# Side-chain swaps in a nanobody against a SnoaL-like protein

The target was a SnoaL-like domain-containing protein from Actinomycetes.

Target sequence: MTSGDLATRYLTEVSNERDPERRRKAIEGLFDEAIRYVDQDGPVDGREAFIRRIDDLAALMGPATLFSLKRPAQGVDDLLVFHWQLGTPDDDPVLGGSDVAIVRNGRITRLYAVLD

Starting nanobody, numbered sequentially along the chain: QVQLQESGGGLVQPGGSLRLSCAASGFTIRSYILGWFRQAPGKEREFVAASGWISGSTNYADSVKGRFTISTDNAKNTVYLQMNSLNSGDTAVYYCAALRGLGLYYTDPSKYDYWGQGTQVTVSS

Predicted structure:
């Protein structure tokens, strides 16, 4: 699995997925059991805490709001970096940011989200 | 220079209505969670309502649900609070505030980045 595939799958199958059960299944497939995730609301540790954080964040989003990559994701060794934008398909993006991840055995073990 | 400026406060009778406005400058409201808070004399500032970006989800304190409506006008870079069925418990200084991005703790005033100066709402018999 390439760095681009993992970043794209995270954005489409997790960040943009509105069905909680499909989102949970995707997280179980893409993220390590001991995932550490950090954003502006602070760290969470473990897959269940991460699922809860993502569920809470999804509840803040409008129904048409989507994450997309600004440019192809980049990786070196176990490091994955990607840049995203958030908005509706027909309008300019309203928010952007960057994620840095550590990947082991095809799964994300650490993920840091930083707003632009 | 970031600024939030509230307007529309005043004196109103119980059961009446009032519309507060909050004009933002120095940033675009589209990328912020917009919140309204209020503070009565001798009390802590409390959450009233919040709206996400691009007319996203809205959230209300239980005490105002069904009576208050938050809305935005991106073209005017302005957030509004429509207050209906006002009662004496609504008397307070009302503040608008902005929180960057996807913050989950939007009911916590300590998390907000920018604040207005406040506008007084007085509900009196």
């Amino acid at each position: 699995m390439t760095s681009g595939d993992l970043a794209t799958r995270y954005l489409t199958e997790v960040s943009n997925e509105r069905d909680p059960e499909r989102r949970r299944k995707a997280i179980e497939g893409l993220f390590d059991e001991a995932i550490r995730y950090v954003d502006q609301d602070g760290p969470v540790d473990g897959r269940e805490a991460f699922i809860r954080r993502i569920d809470d964040l999804a509840a803040l989003m409008g129904p048409a709001t989507l994450f997309s990559l600004k440019r192809p994701a980049q990786g070196v060794d176990d490091l994955l970096v990607f840049h995203w934008q958030l908005g509706t398909p027909d309008d300019d993006p309203v928010l952007g940011g960057s994620d840095v991840a550590i990947v082991r055995n095809g799964r994300i073990t650490r993920l840091y989200a930083v707003l632009d | 220079q970031v600024q939030l400026q509230e307007s529309g406060g005043g004196l109103v009778q119980p059961g009446g209505s009032l519309r507060l406005s909050c004009a933002a400058s120095g940033f675009t409201i589209r990328s912020y969670i917009l919140g309204w808070f209020r503070q009565a004399p001798g009390k802590e500032r409390e959450f009233v309502a919040a709206s996400g970006w691009i007319s996203g989800s809205t959230n209300y304190a239980d005490s105002v649900k069904g009576r208050f409506t938050i809305s935005t006008d991106n073209a005017k870079n302005t957030v509004y609070l429509q207050m209906n069925s006002l009662n004496s418990g609504d008397t307070a200084v009302y503040y608008c505030a902005a929180l960057r991005g996807l913050g989950l703790y939007y009911t916590d005033p300590s998390k907000y980045d920018y604040w207005g100066q406040g506008t007084q709402v007085t509900v009196s018999s």

All structures and effects described here were predicted by a structural model and, though plausible, have not been verified by measurement.

## 1. Tyr106→Lys

The first variant put lysine in place of the binder's Tyr106, a CDR3 residue that rested against target Leu60. The swap was predicted to be severely damaging, and the starting design remained the running best. The variant could not be placed reliably on the target, so its contacts were unknown. A flexible, charged side chain was probably a poor substitute for a ring covering leucine.

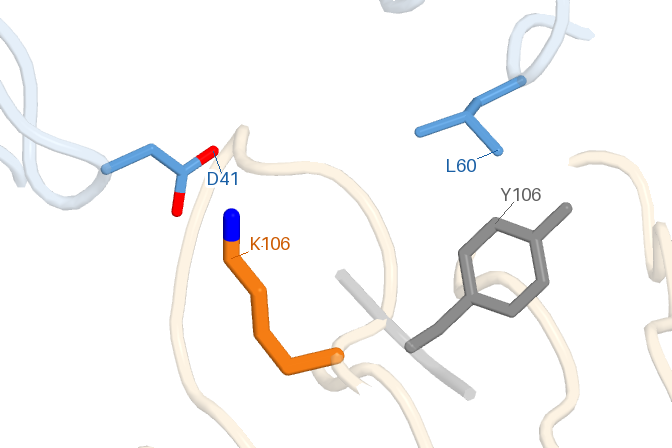
Tyr106→Lys near target Asp41 and Leu60, with the old side chain in gray, the new one in orange and target residues in blue. These views use one predicted model apiece and draw its polar contacts as dashes; a bond that most other predictions lack is treated as absent in the text.

## 2. Ile33→Thr

Ile33 in CDR1, which only grazed target Leu60, was changed to threonine. Predicted affinity fell. Threonine made no lasting contact, and although new contacts formed elsewhere, binder Tyr106 left target Leu60 and binder Ile54 left target Thr88. The larger, nonpolar isoleucine may have helped position the neighboring loops.

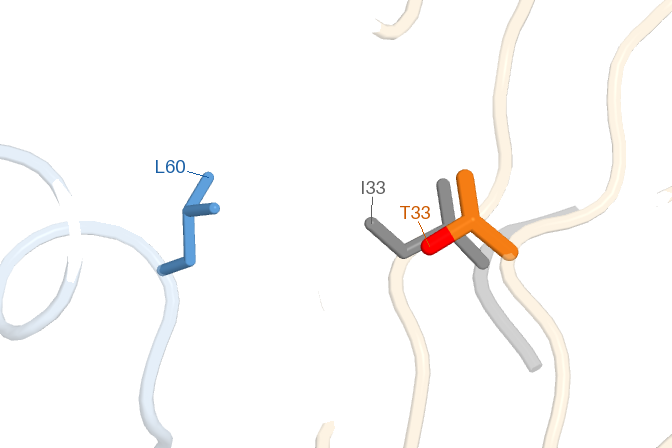
Ile33→Thr beside target Leu60.

## 3. Leu102→Ile

In CDR3, Leu102 lay against target Leu86 and Leu95 while its backbone hydrogen-bonded to target Gln40. Replacing it with isoleucine was predicted to be tolerated, but brought no gain and was not kept. Ile102 lacked the hydrogen bond and touched target Leu57, Leu60, Met61 and Leu95. This broad hydrophobic patch apparently accommodated either isomer.

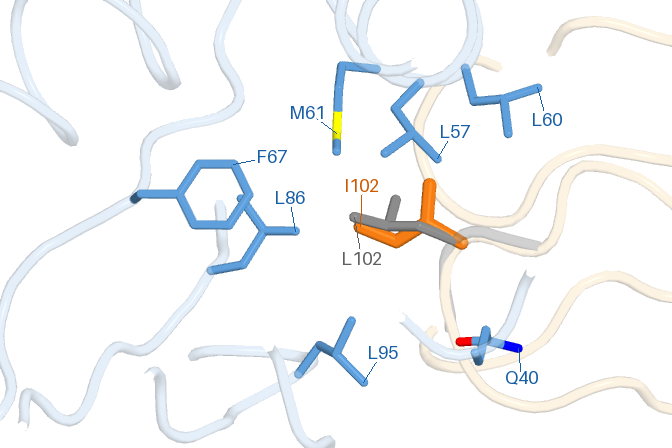
Leu102→Ile among target Gln40, Leu57, Leu60, Met61, Leu86 and Leu95.

## 4. Ser31→Phe

Phenylalanine replaced Ser31 of CDR1, which sat just within reach of target Val94 and Leu95. The predicted effect was negative. The ring settled on Val94, but binder Arg30 lost its contact there, and binder Ile54 and Tyr106 separated from target Thr88 and Leu60, respectively. The added bulk seemed to displace existing packing.

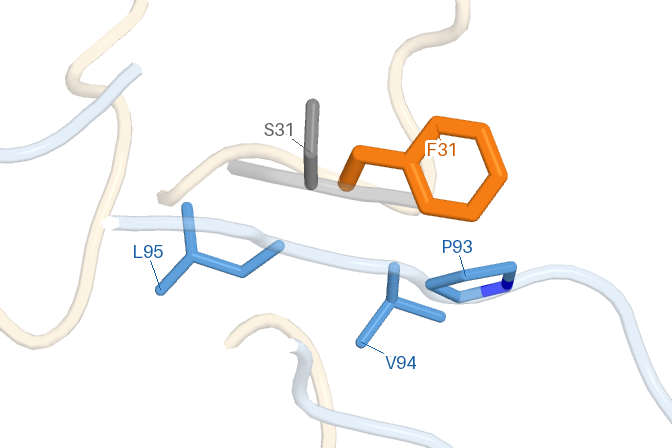
Ser31→Phe with target Pro93, Val94 and Leu95.

## 5. Trp53→Tyr

The binder's Trp53, in CDR2, leaned on target Leu86 and was exchanged for tyrosine. Predicted affinity rose, and this variant became the running best. Tyr53 kept the Leu86 contact and also reached target Val94 and Leu95. Binder Ile33 now met target Leu60, and binder Leu102 met target Leu57 and Phe67, although CDR3 lost backbone hydrogen bonds to target Gln40 and Asp41. The smaller ring probably let the hydrophobic surfaces fit together more closely.

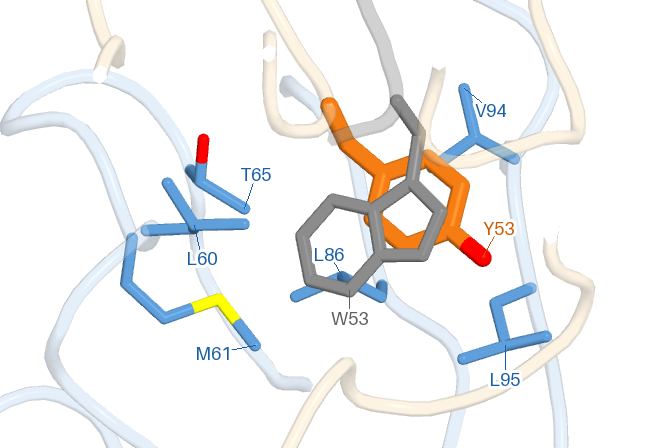
Trp53→Tyr with target Leu60, Met61, Thr65, Leu86, Val94 and Leu95.

## 6. Leu102→Val

Binder Leu102, now in contact with target Leu57, Phe67 and Leu95, was shortened to valine. Predicted affinity was far lower than for the running best. Of those partners, valine retained only Leu95. With one carbon fewer and its branch next to the backbone, it probably filled the hydrophobic patch poorly.

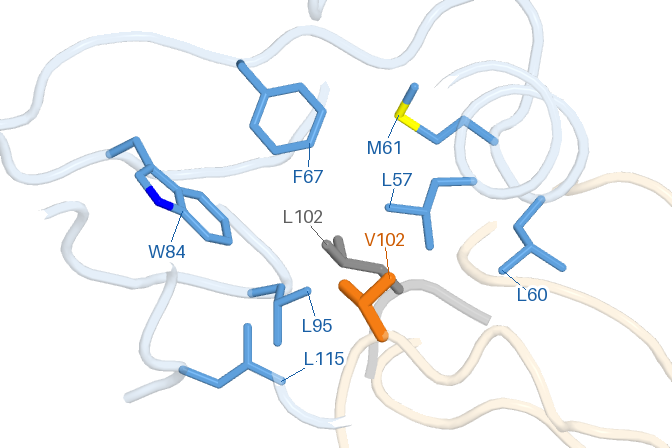
Leu102→Val amid target residues including Leu57, Phe67 and Leu95.

## 7. Gly101→Phe

This variant placed phenylalanine at Gly101 of CDR3, which had only brushed target Leu95 and Leu115. The swap was predicted to be damaging. The ring lay on Leu115 and binder Leu104 regained its backbone hydrogen bond to target Asp41, but binder Tyr53 lost target Leu86 and Val94. Making room for the ring may have shifted the binder at the expense of CDR2.

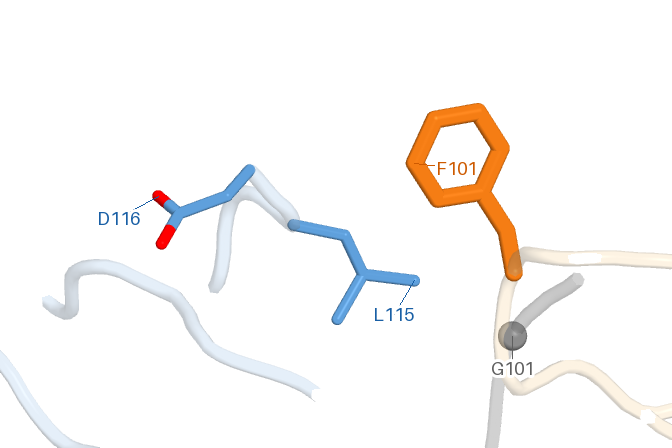
Gly101→Phe next to target Leu115 and Asp116.

## 8. Arg30→Ser

Arg30 in CDR1 donated a hydrogen bond to the backbone of target Asp92 and lay along target Val94. With serine in its place, predicted affinity fell. Ser30 scarcely reached Val94, and the hydrogen bond was gone. Arginine's length probably mattered, providing both a nonpolar stem for the valine and a polar tip for the target loop.

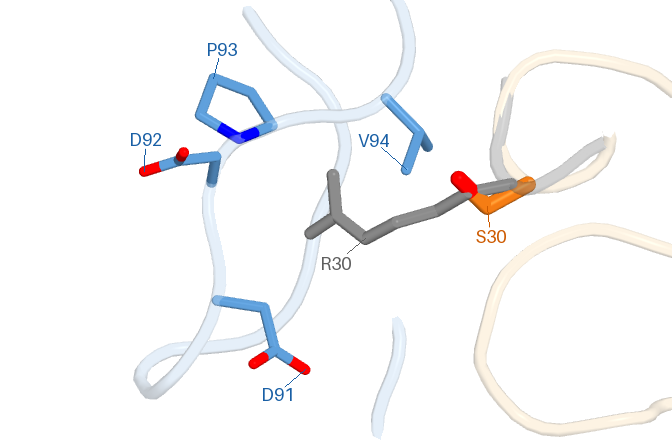
Arg30→Ser facing target Asp91, Asp92, Pro93 and Val94.

## 9. Gly103→Ser

Gly103 of CDR3, which had no persistent contact with the target, was changed to serine. The predicted effect was positive, and the swap joined Tyr53 in the running best. Ser103 touched target Gln40 and hydrogen-bonded to target Asp41. Some hydrophobic contacts lapsed, but backbone hydrogen bonds formed between binder Tyr53 and target Leu60 and Gly62, and between binder Ile54 and Gly62. A small hydroxyl group suits a carboxylate, and the closer backbone pairing may also have contributed.

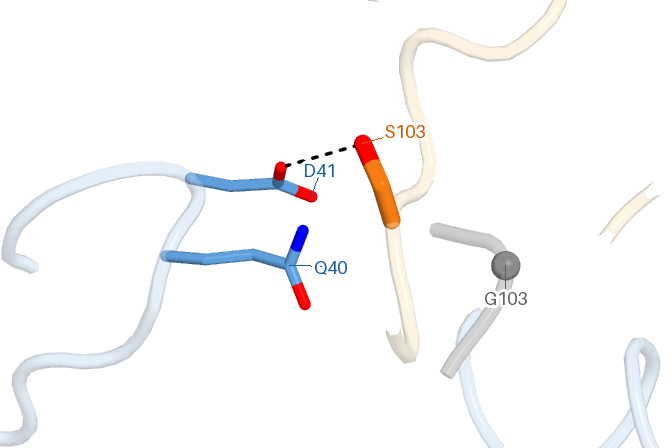
Gly103→Ser beside target Gln40 and Asp41.

## 10. Ser57→Tyr

Tyrosine was tried at the binder's Ser57, a CDR2 residue that touched target Ala59 and hydrogen-bonded to its backbone. Predicted affinity was essentially unchanged, so serine stayed. Tyr57 rested on target Leu60 instead. Binder Tyr53 lost its backbone hydrogen bonds, while binder Ile54 gained contacts with target Leu86 and Leu95. New packing seemed to offset the lost polar interactions.

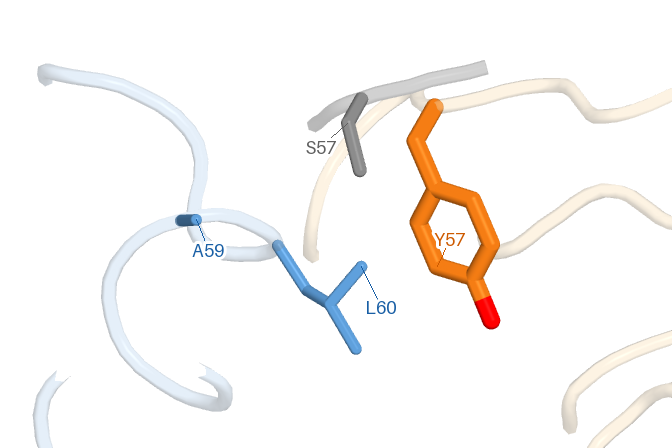
Ser57→Tyr with target Ala59 and Leu60.

## 11. Thr28→Asp

Aspartate replaced Thr28, a CDR1 residue with no stable partner on the target. The predicted effect was neutral, and the swap was not carried forward. Asp28 also stayed clear of the target, which may explain why its charge was tolerated. Elsewhere the binder traded some hydrogen bonds for packing.

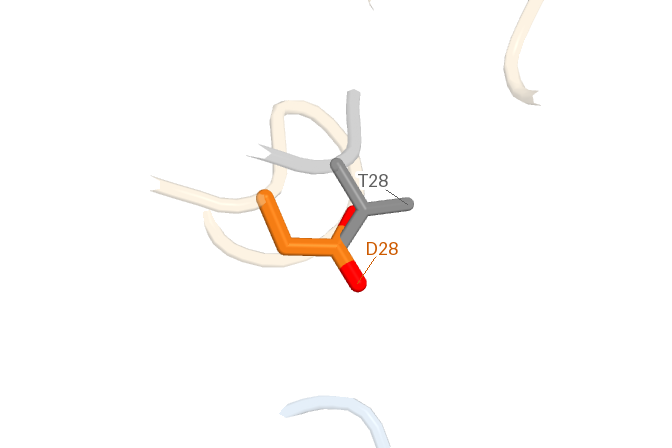
Thr28→Asp, with no target residue near enough to be drawn.

## 12. Ser103→His

Binder Ser103, which touched target Gln40 and hydrogen-bonded to target Asp41, was enlarged to histidine. Predicted affinity was lower. His103 still met Gln40 but made no bond to Asp41, and binder Arg100 lost its backbone bond to Gln40. The ring was probably too large to place a donor where the hydroxyl had been.

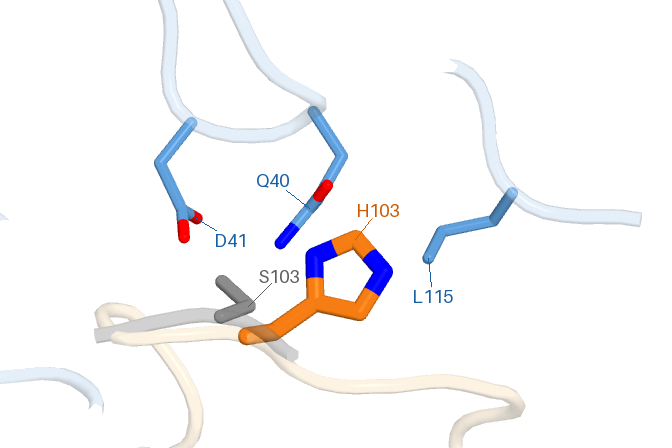
Ser103→His near target Gln40, Asp41 and Leu115.

## 13. Tyr53→Arg

The binder's Tyr53 covered target Val94 and Leu95 and paired its backbone with target Leu60 and Gly62. A swap to arginine was predicted to be damaging. The new residue held no consistent contact, and neighboring Ile54 lost its backbone bond to target Gly62. A charged chain likely could not seat CDR2 on this nonpolar surface as an aromatic ring did.

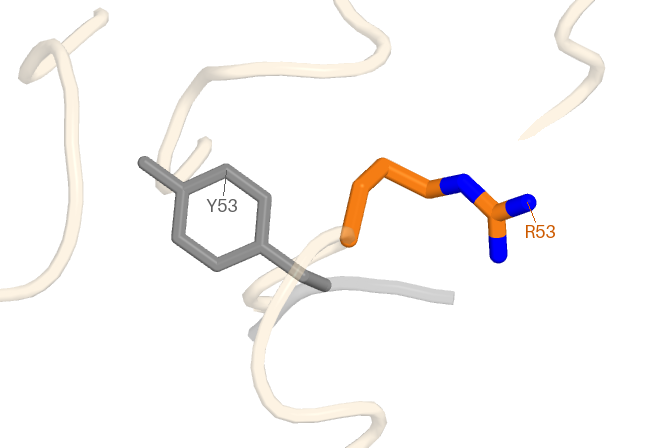
Tyr53→Arg, with the old binder overlaid on the new pose and no target residue close enough to be drawn.

## 14. Ser55→Arg

Ser55 in CDR2, which lightly touched target Gly62 and Pro63, was replaced by arginine. The swap was predicted to be advantageous and entered the running best alongside Tyr53 and Ser103. Arg55 touched the same residues just as lightly, and binder Leu102 lost its contact with target Phe67. The contacts did not explain the gain, although longer-range attraction to the acidic target was one possibility.

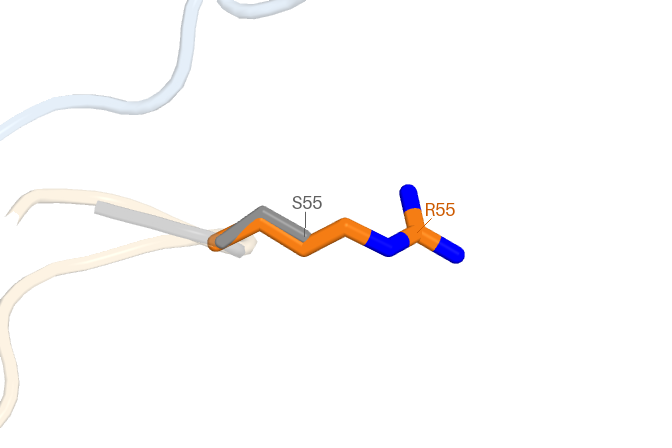
Ser55→Arg, with no target residue within drawing range.

## 15. Arg100→Leu

Arg100 of CDR3 hydrogen-bonded through its backbone to target Gln40 and through its side chain to the backbone of target Asp116. Changing it to leucine had a negative predicted effect. The Gln40 bond survived, but the Asp116 bond disappeared and binder Tyr53 lost target Leu95. The likely cause was that a leucine side chain cannot donate a hydrogen bond.

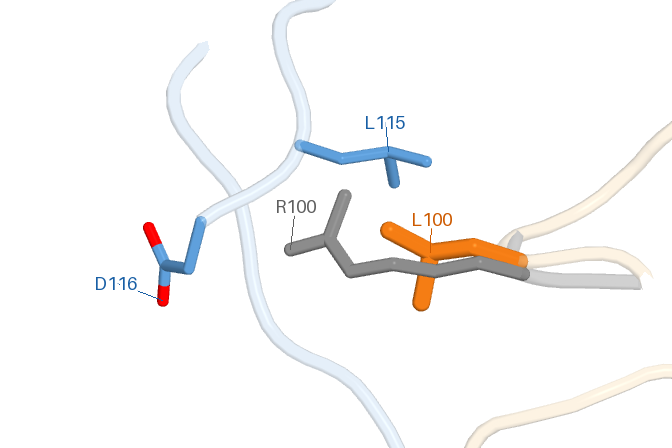
Arg100→Leu beside target Leu115 and Asp116.

## 16. Tyr105→Leu

Leucine took the place of Tyr105, a CDR3 residue lying against target Asp41. Predicted affinity held about level, and the running best kept tyrosine. Leu105 maintained the Asp41 contact, while binder Leu102 and Leu104 picked up target Phe67 and Leu60, respectively. Neither the ring nor its hydroxyl appeared essential.

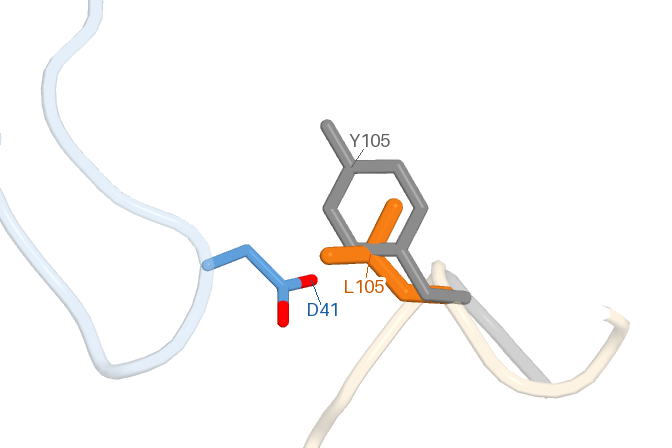
Tyr105→Leu next to target Asp41.

## 17. Leu102→Val

Valine was tried at binder position 102 with Ser103 and Arg55 now present. In this setting Leu102 touched target Met61 and Leu95, and its backbone bonded to target Gln40. Predicted affinity fell steeply. Val102 kept that bond and met target Leu57, Leu60 and Met61, but lost Leu95, while binder Ser57 lost its backbone pairing with target Ala59. Valine had fared poorly with two different sets of contacts, suggesting that it was too short to span the patch.

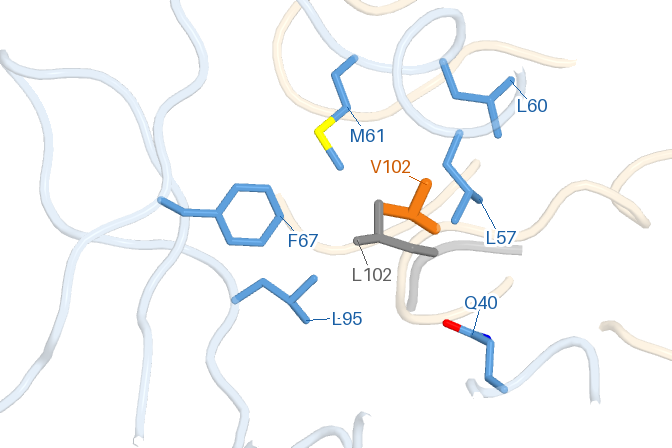
Leu102→Val among target Gln40, Leu57, Leu60, Met61, Phe67 and Leu95.

## 18. Ser57→Lys

Binder Ser57, hydrogen-bonded to target Ala59 through both its backbone and its hydroxyl, was swapped for lysine. The predicted effect was strongly negative. Lys57 made only glancing contact with target Ala59 and Leu60. Tyrosine had also given up these bonds but supplied packing in return, whereas lysine apparently offered no such compensation and brought a charge close to nonpolar residues.

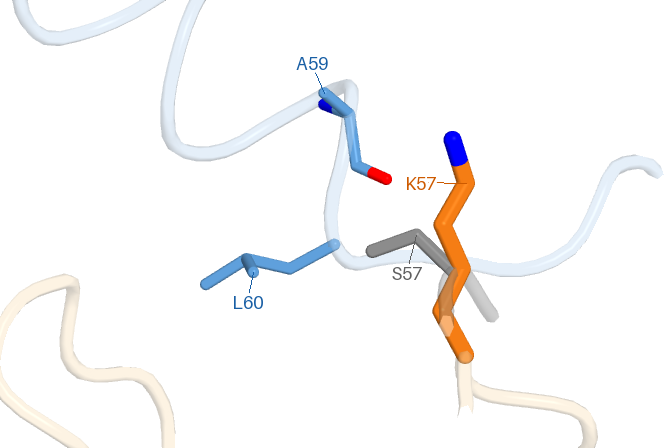
Ser57→Lys with target Ala59 and Leu60.

## The final design and the target's preferences

The best design overall carried Trp53→Tyr/Ser55→Arg/Gly103→Ser. Its predicted affinity was far higher than that of the starting nanobody, and its interface was modelled with confidence.

Final sequence: QVQLQESGGGLVQPGGSLRLSCAASGFTIRSYILGWFRQAPGKEREFVAASGYIRGSTNYADSVKGRFTISTDNAKNTVYLQMNSLNSGDTAVYYCAALRGLSLYYTDPSKYDYWGQGTQVTVSS

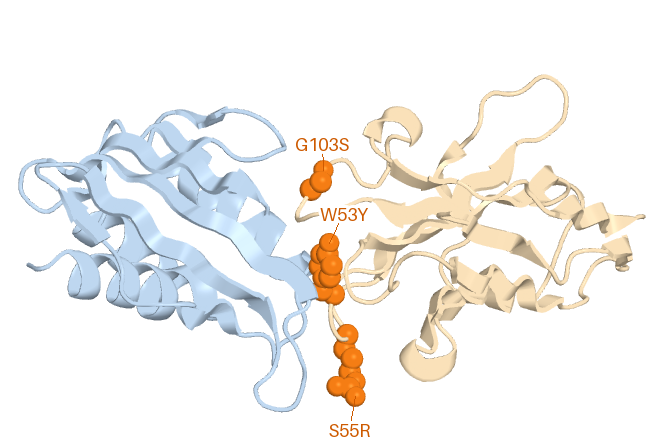
The final complex, with the target in pale blue, the binder in pale orange and the side chains that differ from the start as orange spheres.

The predictions favored well-fitted nonpolar side chains over the target's Leu60, Met61, Val94 and Leu95. On the binder, this meant tyrosine ahead of tryptophan or arginine at 53, leucine or isoleucine at 102, and tyrosine at 106, with Ile33 in apparent support. Binder Ile54 and Leu104 also lay in the interface but were never varied.

Around this core, the predictions favored hydrogen-bond donors of suitable length. The binder's long Arg30 and Arg100 reached the target backbone at Asp92 and Asp116, and its short Ser57 and Ser103 engaged target Ala59 and Asp41. Arginine was preferred at binder position 55 for no clear structural reason, while aspartate at 28, tyrosine at 57 and leucine at 105 were tolerated.

The predictions argued against bulky rings at binder positions 31, 101 and 103, against shortening the arginines at 30 and 100, and most strongly against valine at 102 or lysine at 57 or 106.